Side-chain changes in a minibinder against a MarR family regulator

The target was a MarR family transcriptional regulator from Gammaproteobacteria, possibly a single domain of it. Its binding site was largely helical, with contributions from strands and loops, and mixed hydrophobic with polar side chains.

Target sequence: MSDPINIIDYRDEFYLKLYRRWLIVSILGLNRKKEQILTIQKGAFFDFLIKNPKIAHAFLVKFNRLNQSSPIKETLYSSNIDYGASQEHRDFLQSMLILERNGFVHITKSGQDFFVSATDLEMKKTETLTESWKLNIELLKPVVGKSLNVLQKSILGD

Starting binder, a 65-residue design with two helices: MKLKKLTEEQLEELLRFMDDTIDMIEIFAVMVGNEPPPDDIEGVKERAWELIEWFFEYEDEEEEQ

Co-folded model of the target and the binder:
Amino acid sequence: MSDPINIIDYRDEFYLKLYRRWLIVSILGLNRKKEQILTIQKGAFFDFLIKNPKIAHAFLVKFNRLNQSSPIKETLYSSNIDYGASQEHRDFLQSMLILERNGFVHITKSGQDFFVSATDLEMKKTETLTESWKLNIELLKPVVGKSLNVLQKSILGD
Amino acid sequence: MKLKKLTEEQLEELLRFMDDTIDMIEIFAVMVGNEPPPDDIEGVKERAWELIEWFFEYEDEEEEQ
Repeated sequence: MSDPINIIDYRDEFYLKLYRRWLIVSILGLNRKKEQILTIQKGAFFDFLIKNPKIAHAFLVKFNRLNQSSPIKETLYSSNIDYGASQEHRDFLQSMLILERNGFVHITKSGQDFFVSATDLEMKKTETLTESWKLNIELLKPVVGKSLNVLQKSILGD
Repeated sequence: MKLKKLTEEQLEELLRFMDDTIDMIEIFAVMVGNEPPPDDIEGVKERAWELIEWFFEYEDEEEEQ
């Protein structure tokens, strides 16, 4: 007799982190022509935005993807606004390696860049909270093609 | 294209990152109902090394405040 699935309370944050990051890659990883467009650094940047809905709202208003009066759905996972790009890039990279070895993503080198995209294997959703992540990630689709410098400067230029 | 030489601190950081990642791969496999991956430490290290060398090439840019 096999044991039940190993999802327990103290590990919920780890699973949810990987699920959020997988969701980013699955929605933003390919353009409509099925070309890889999401680098690891862009993935980490968008993950920071999804964790920080008020910053994501200001970002999307700046790029004309939301009206200033339109609410973006907030989550209970509000985090500190301290963006440490180097640490965030390393943490996202680690998540991509974990997901790749478990069959959920492809990591592809092209030149000096590493791109990420989803496979056909899907992670199982564990909470309804993740629906707000999905909605907010969808709003990011039109800006994925912009350079990382342009994207990052938009949240630092207050 | 020129590769930067790793300092002793960078090498230690890379090795710690790779060891942690290998452990997390196994933990995550159990969580999603996969069998733990085979003990392919060399294959995982080759992949992580490829990505980590690229990662360290951006270090100076990220440490400016």

All structures and changes in binding came from computation, not experiment. Each candidate carried binder mutations and was compared with the reference, the best design up to that point.

The first candidate combined p.Phe28Arg, p.Gly43Asp and p.Glu62Ile. Phe28 had nestled among target residues including Phe14, Tyr15, Leu18, Ile98 and Phe104, Gly43 had hydrogen-bonded through its backbone to target Arg101, and Glu62 had no lasting contact. The candidate ranked far lower and could not be placed reliably on the target. Putting a charge in a hydrophobic pocket was a plausible cause, though no mutation was isolated.

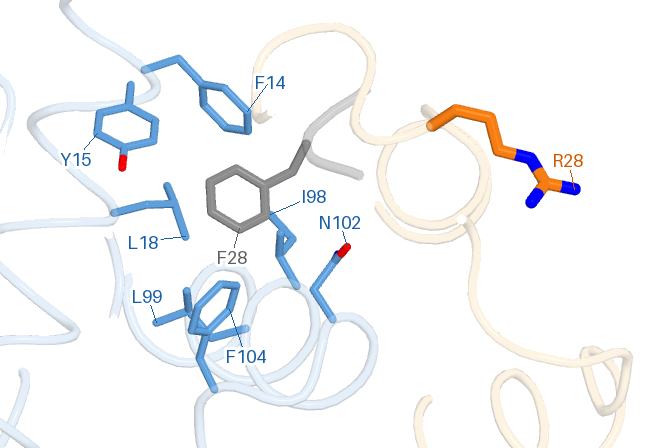
The p.Phe28Arg variant laid onto the earlier pose near target Phe14, Tyr15, Ile98 and Phe104, with the old side chain gray, the new one orange and target residues blue. In every panel, a dashed line is a polar contact in that particular model; some don't hold up in repeat predictions, and the text doesn't count them.

In the binder's connecting loop, p.Asn34Thr replaced a residue hydrogen-bonded to target Asn102. The ranking was essentially unchanged. Threonine kept the bond, suggesting that either small polar side chain could serve.

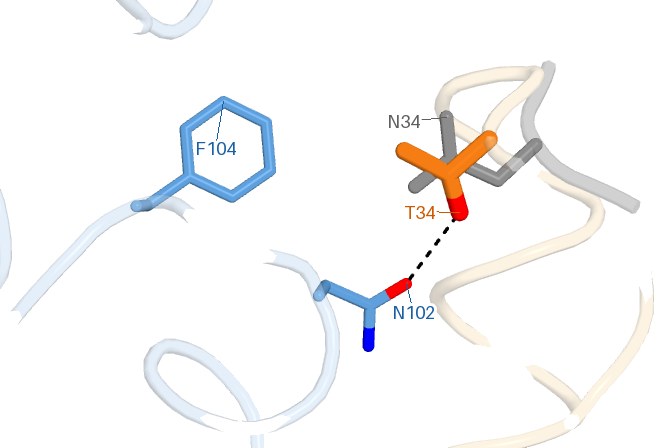
Binder p.Asn34Thr beside target Asn102 and Phe104.

Next came p.Asp20Pro, p.Ile25Phe and p.Glu62Gln. In the first helix, Asp20 had grazed target Gln94, while Ile25 had packed against target Ile98 and Arg101 and made a backbone hydrogen bond to Asn102. Glu62 had no stable contact. This was a poorer predicted binder. Phe25 added target Leu97 but lost the hydrogen bond, and neither Pro20 nor Gln62 engaged the target. The bulkier ring or a proline-distorted helix could have been responsible.

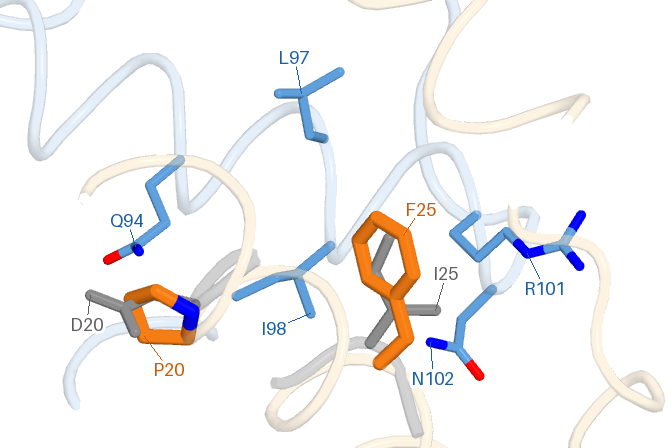
Binder p.Ile25Phe and p.Asp20Pro with target Gln94, Leu97, Ile98, Arg101 and Asn102.

The mutation p.Tyr58Ile altered a second-helix residue with no persistent target contact. The candidate ranked about level with the reference. Isoleucine made no lasting contact either, which probably explained the indifference.

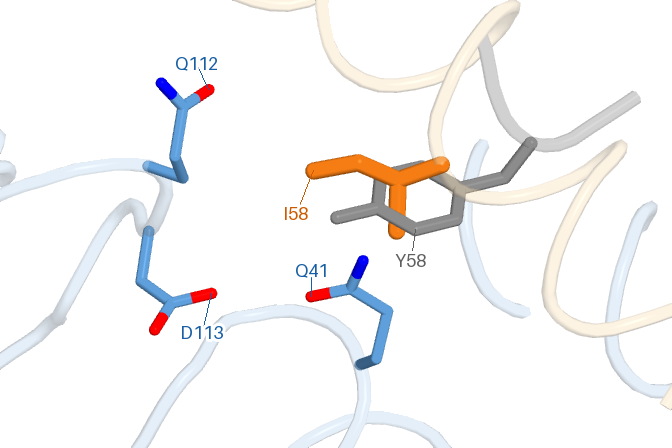
Binder p.Tyr58Ile near target Gln41, Gln112 and Asp113.

On the same helix, p.Phe55Tyr added a hydroxyl to a ring that had rested on target Arg90. Predicted binding stayed much the same. Tyr55 only brushed target Leu93, so the original ring's contact with Arg90 may have contributed little.

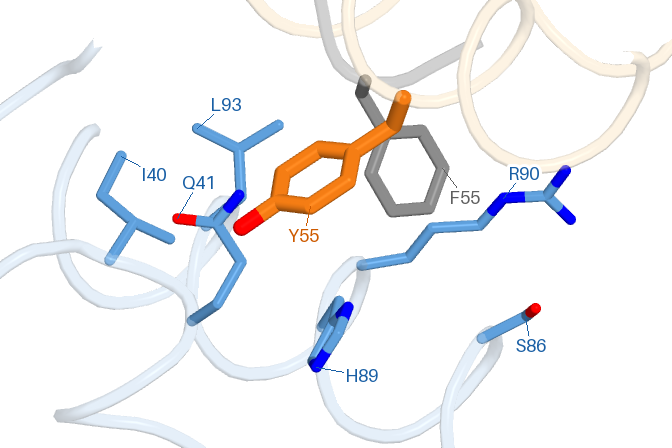
Binder p.Phe55Tyr among target Ser86, His89, Arg90 and Leu93.

Another candidate joined p.Phe28Tyr, p.Val32Gln and p.Phe55Leu. Phe28 had filled the hydrophobic pocket, Val32 had lain against target Phe104, and Phe55 against target Arg90. It ranked far lower. Tyr28 stayed in the pocket but lost target Leu99, Gln32 merely skimmed target Tyr15, and Leu55 met target Gln41, His89 and Arg90. The hydrogen bonds from binder Ile25 and Asn34 to target Asn102 disappeared. Added polarity around the pocket may have unsettled this end of the interface.

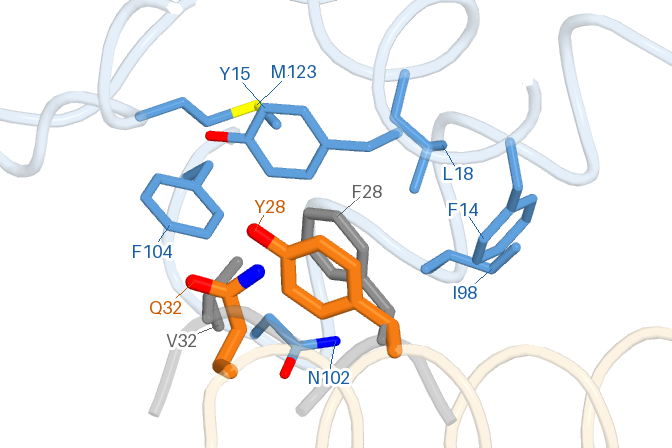
Binder p.Phe28Tyr and p.Val32Gln with target Phe14, Tyr15, Asn102 and Phe104.

The mutations p.Ile25Met, p.Ala29Leu and p.Val30Pro all fell in the first helix. Ile25 had contacted target Ile98, Arg101 and Asn102, Ala29 had barely reached Asn102, and Val30 had no steady partner. The result was a poorer predicted binder. Met25 added target Leu97, while Leu29 and Pro30 gained nothing, and positions 25 and 34 again lost their hydrogen bonds to target Asn102. Proline may have disturbed the helix, but its effect could not be separated from the others.

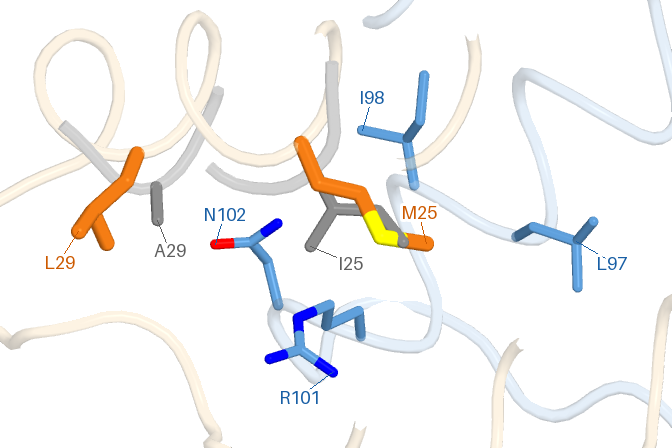
Binder p.Ile25Met and p.Ala29Leu with target Leu97, Ile98, Arg101 and Asn102.

Near the binder's C terminus, p.Glu61Asp shortened a residue that had no regular contact with the target. The ranking held steady. Aspartate kept the charge and likewise stayed clear of the interface.

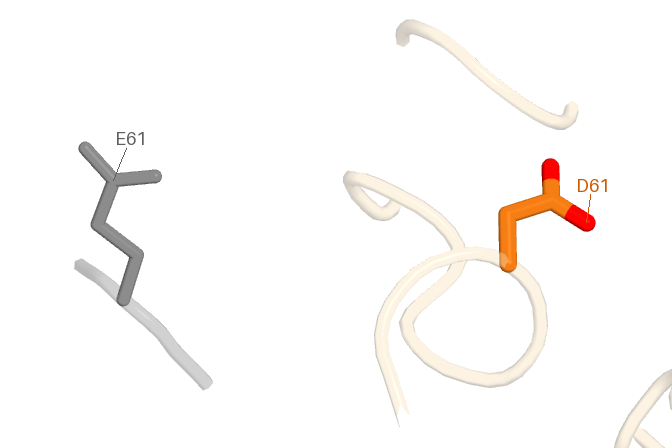
Binder p.Glu61Asp, with the old binder laid onto the new pose and no target residue close enough to draw.

The mutation p.Phe55Leu was then tested alone, removing the ring that had lain on target Arg90. This candidate ranked higher and became the reference. Leu55 packed against target His89, Arg90 and Leu93, while binder Trp54 gained target Asp113 and binder Tyr58 gained target Gln41. A compact, branched hydrophobic side chain apparently let the second helix settle more closely. The earlier decline with Leu55 therefore probably arose from the accompanying mutations at 28 and 32.

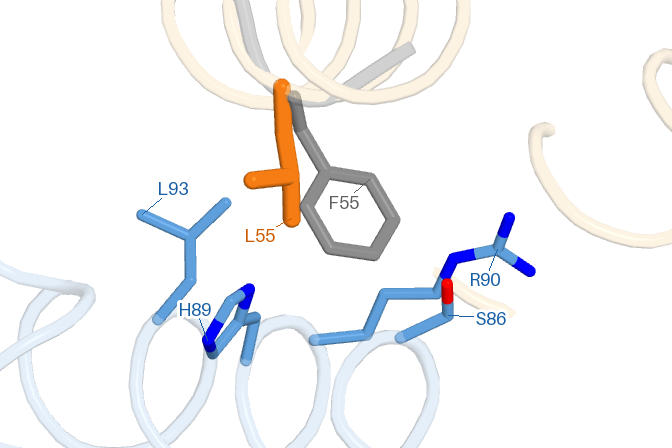
Binder p.Phe55Leu with target Ser86, His89, Arg90 and Leu93.

In the first helix, p.Phe17Trp enlarged a ring that had packed against target Leu93, Gln94 and Leu97. The candidate was neither a better nor a poorer predicted binder. Trp17 kept those contacts and hydrogen-bonded to the backbone of target Arg90. However, binder Glu59 lost a salt bridge to Arg90 and Leu55 lost target Leu93, so gains and losses may have cancelled.

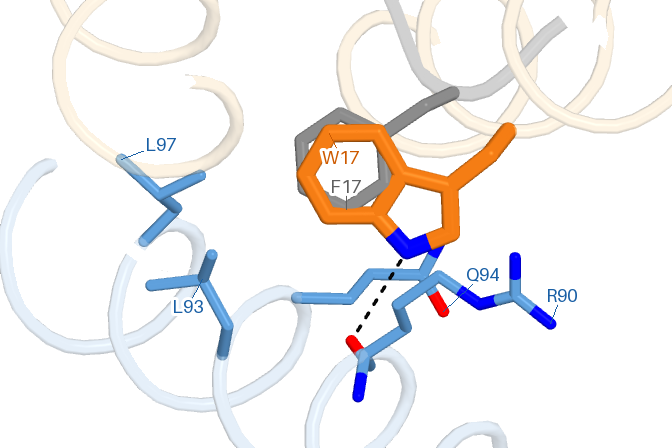
Binder p.Phe17Trp with target Arg90, Leu93, Gln94 and Leu97.

The next candidate carried p.Met1Ser, p.Phe17Trp and p.Met24Glu. Met1 had no lasting contact, Phe17 had lain on target Leu93, Gln94 and Leu97, and Met24 on target Phe14, Gln94 and Ile98. It was a better predicted binder, and all three mutations were carried forward. Trp17 again bonded to the backbone of target Arg90 and now also formed a backbone hydrogen bond with Gln94. Glu24 retained target Phe14 and Ile98, and Ser1 remained free. Because Trp17 alone had been neutral, the gain presumably needed at least one companion mutation, but the contacts did not establish which.

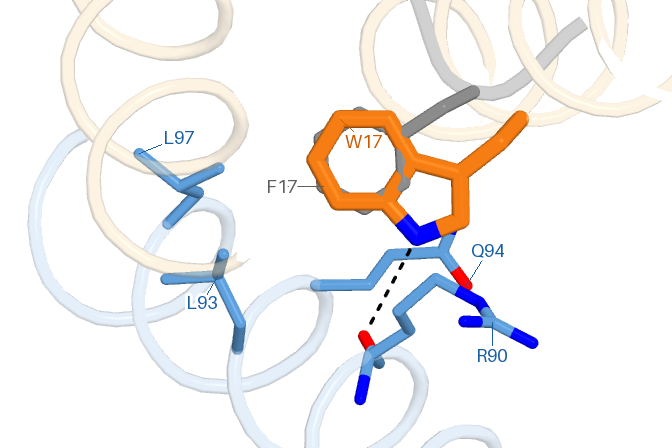
Binder p.Phe17Trp, in the triple mutant, with target Arg90, Leu93, Gln94 and Leu97.

In the second helix, p.Leu51Val shortened a side chain that had reached target Leu93, Ile107 and Phe114. The candidate ranked far below the reference. Val51 no longer touched Ile107, and the neighbors shifted, with binder Trp54 losing target Ile40 and Leu55 losing target Arg90. Valine was probably too short for this hydrophobic hollow, and it also favors helices less than leucine does.

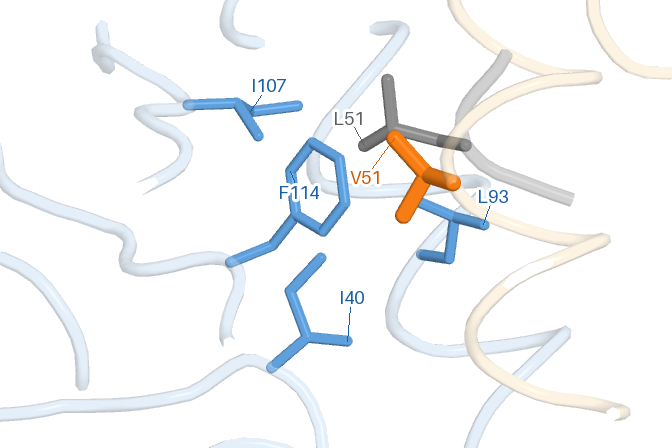
Binder p.Leu51Val with target Ile40, Leu93, Ile107 and Phe114.

The loop mutation p.Pro36Met replaced a residue without a steady target partner. It made no appreciable difference to the ranking. Met36 found no partner either. Binder Leu51 lost target Ile107 here too, so that loss alone was unlikely to explain the valine result.

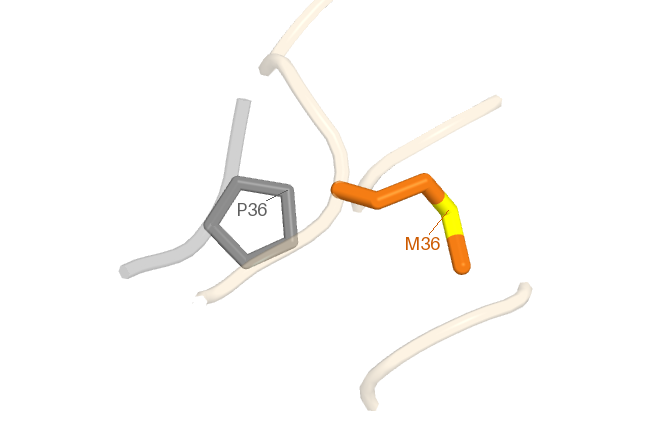
Binder p.Pro36Met, with the old binder laid onto the new pose and no target residue near enough to show.

With p.Trp54Tyr, the binder gave up an indole that had packed against target Ile40, Gln41, Asp113 and Phe114 and hydrogen-bonded to the Gln112 backbone. The two designs ranked about equally. Tyr54 lost Ile40 but kept the other packing, and hydrogen-bonded to target Gln41, Asp113 and the Phe114 backbone. This partly polar patch seemed to accept either aromatic hydrogen-bond donor.

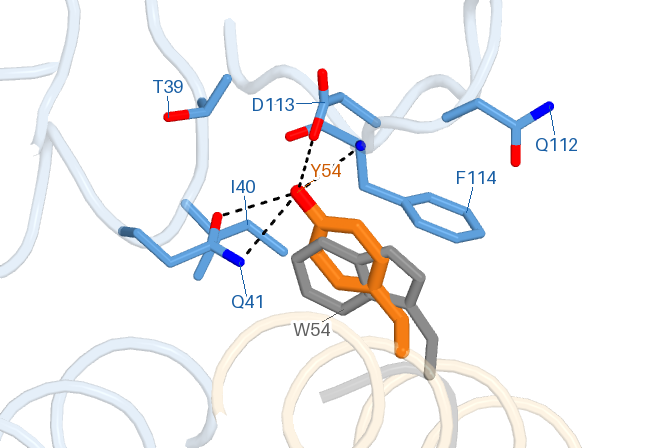
Binder p.Trp54Tyr with target Ile40, Gln41, Gln112, Asp113 and Phe114.

The mutation p.Ile27Leu changed a first-helix residue that had leaned on target Phe14. Predicted binding was comparable to that of the reference. Leu27 made the same contact, as might be expected of a similarly sized hydrophobic residue.

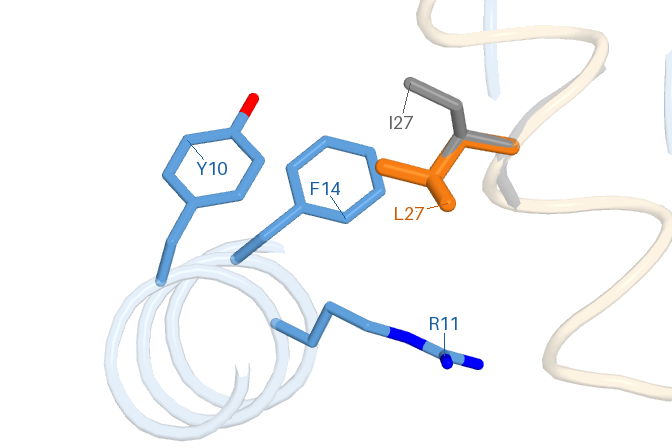
Binder p.Ile27Leu near target Tyr10, Arg11 and Phe14.

At position 55, p.Leu55Asn replaced the leucine that had packed against target His89 and Arg90. This was a much poorer predicted binder. Asn55 touched only target Leu93, while binder Ile52 lost target Arg90 and Trp54 lost target Asp113. Since phenylalanine and tyrosine had both been tolerated, the position probably needed more nonpolar surface than a small amide could offer.

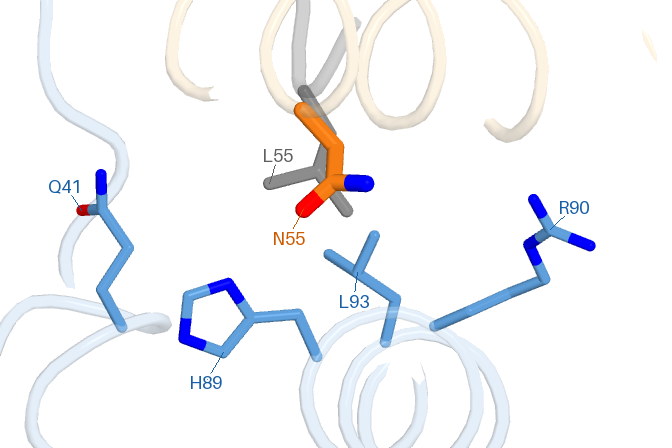
Binder p.Leu55Asn with target Gln41, His89, Arg90 and Leu93.

The mutation p.Glu50Asp shortened a second-helix side chain that had rested on target Phe114. The ranking scarcely moved. Asp50 made no lasting contact, suggesting that this interaction was dispensable.

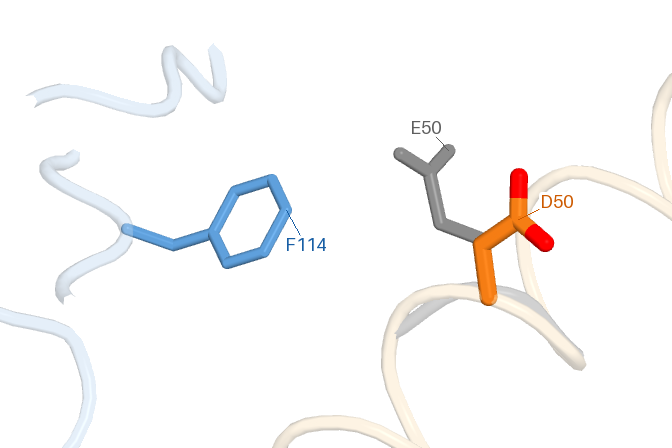
Binder p.Glu50Asp beside target Phe114.

The best design overall carried p.Met1Ser, p.Phe17Trp, p.Met24Glu and p.Phe55Leu. It ranked far higher than the starting binder, and its interface was modelled with confidence.

Final binder: SKLKKLTEEQLEELLRWMDDTIDEIEIFAVMVGNEPPPDDIEGVKERAWELIEWLFEYEDEEEEQ

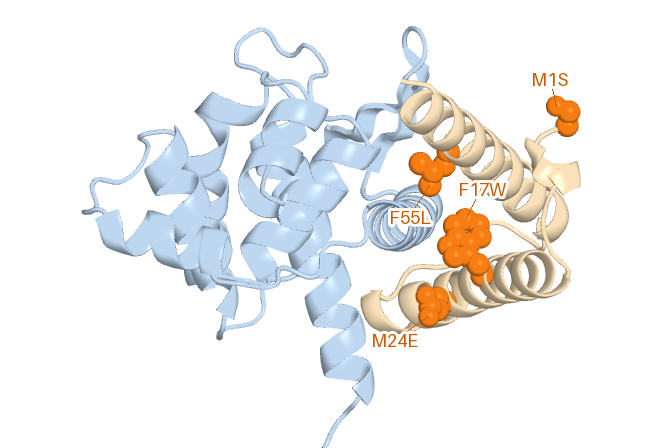
The final complex, with the target pale blue, the binder pale orange and side chains that differ from the start as orange spheres.

For this target, the predictions favored hydrophobic anchors on both binder helices. The clearest evidence was for leucine at binder position 51, against target Leu93, Ile107 and Phe114, and leucine at 55, against target His89 and Arg90. Every well-ranked design also kept Phe28 in the pocket around target Phe14, Tyr15 and Ile98, with Ile25 and Val32 nearby, although these were changed only in combinations. Position 17 accepted phenylalanine or tryptophan, the latter ranking higher only alongside Ser1 and Glu24. Position 54 accepted tryptophan or tyrosine, and 27 took isoleucine or leucine.

Polar contacts framed these anchors. Asparagine or threonine at binder position 34 bonded to target Asn102, and the final model included untested links from binder Thr21 to target Gln94, Asp40 to target Arg101 and Arg47 to target Glu100. The predictions argued against shortening Leu51 to valine or placing a small polar residue at 55 and, less certainly, against polar groups at 28 and 32 or proline within the first helix. Single changes to residues without steady contacts made little predicted difference.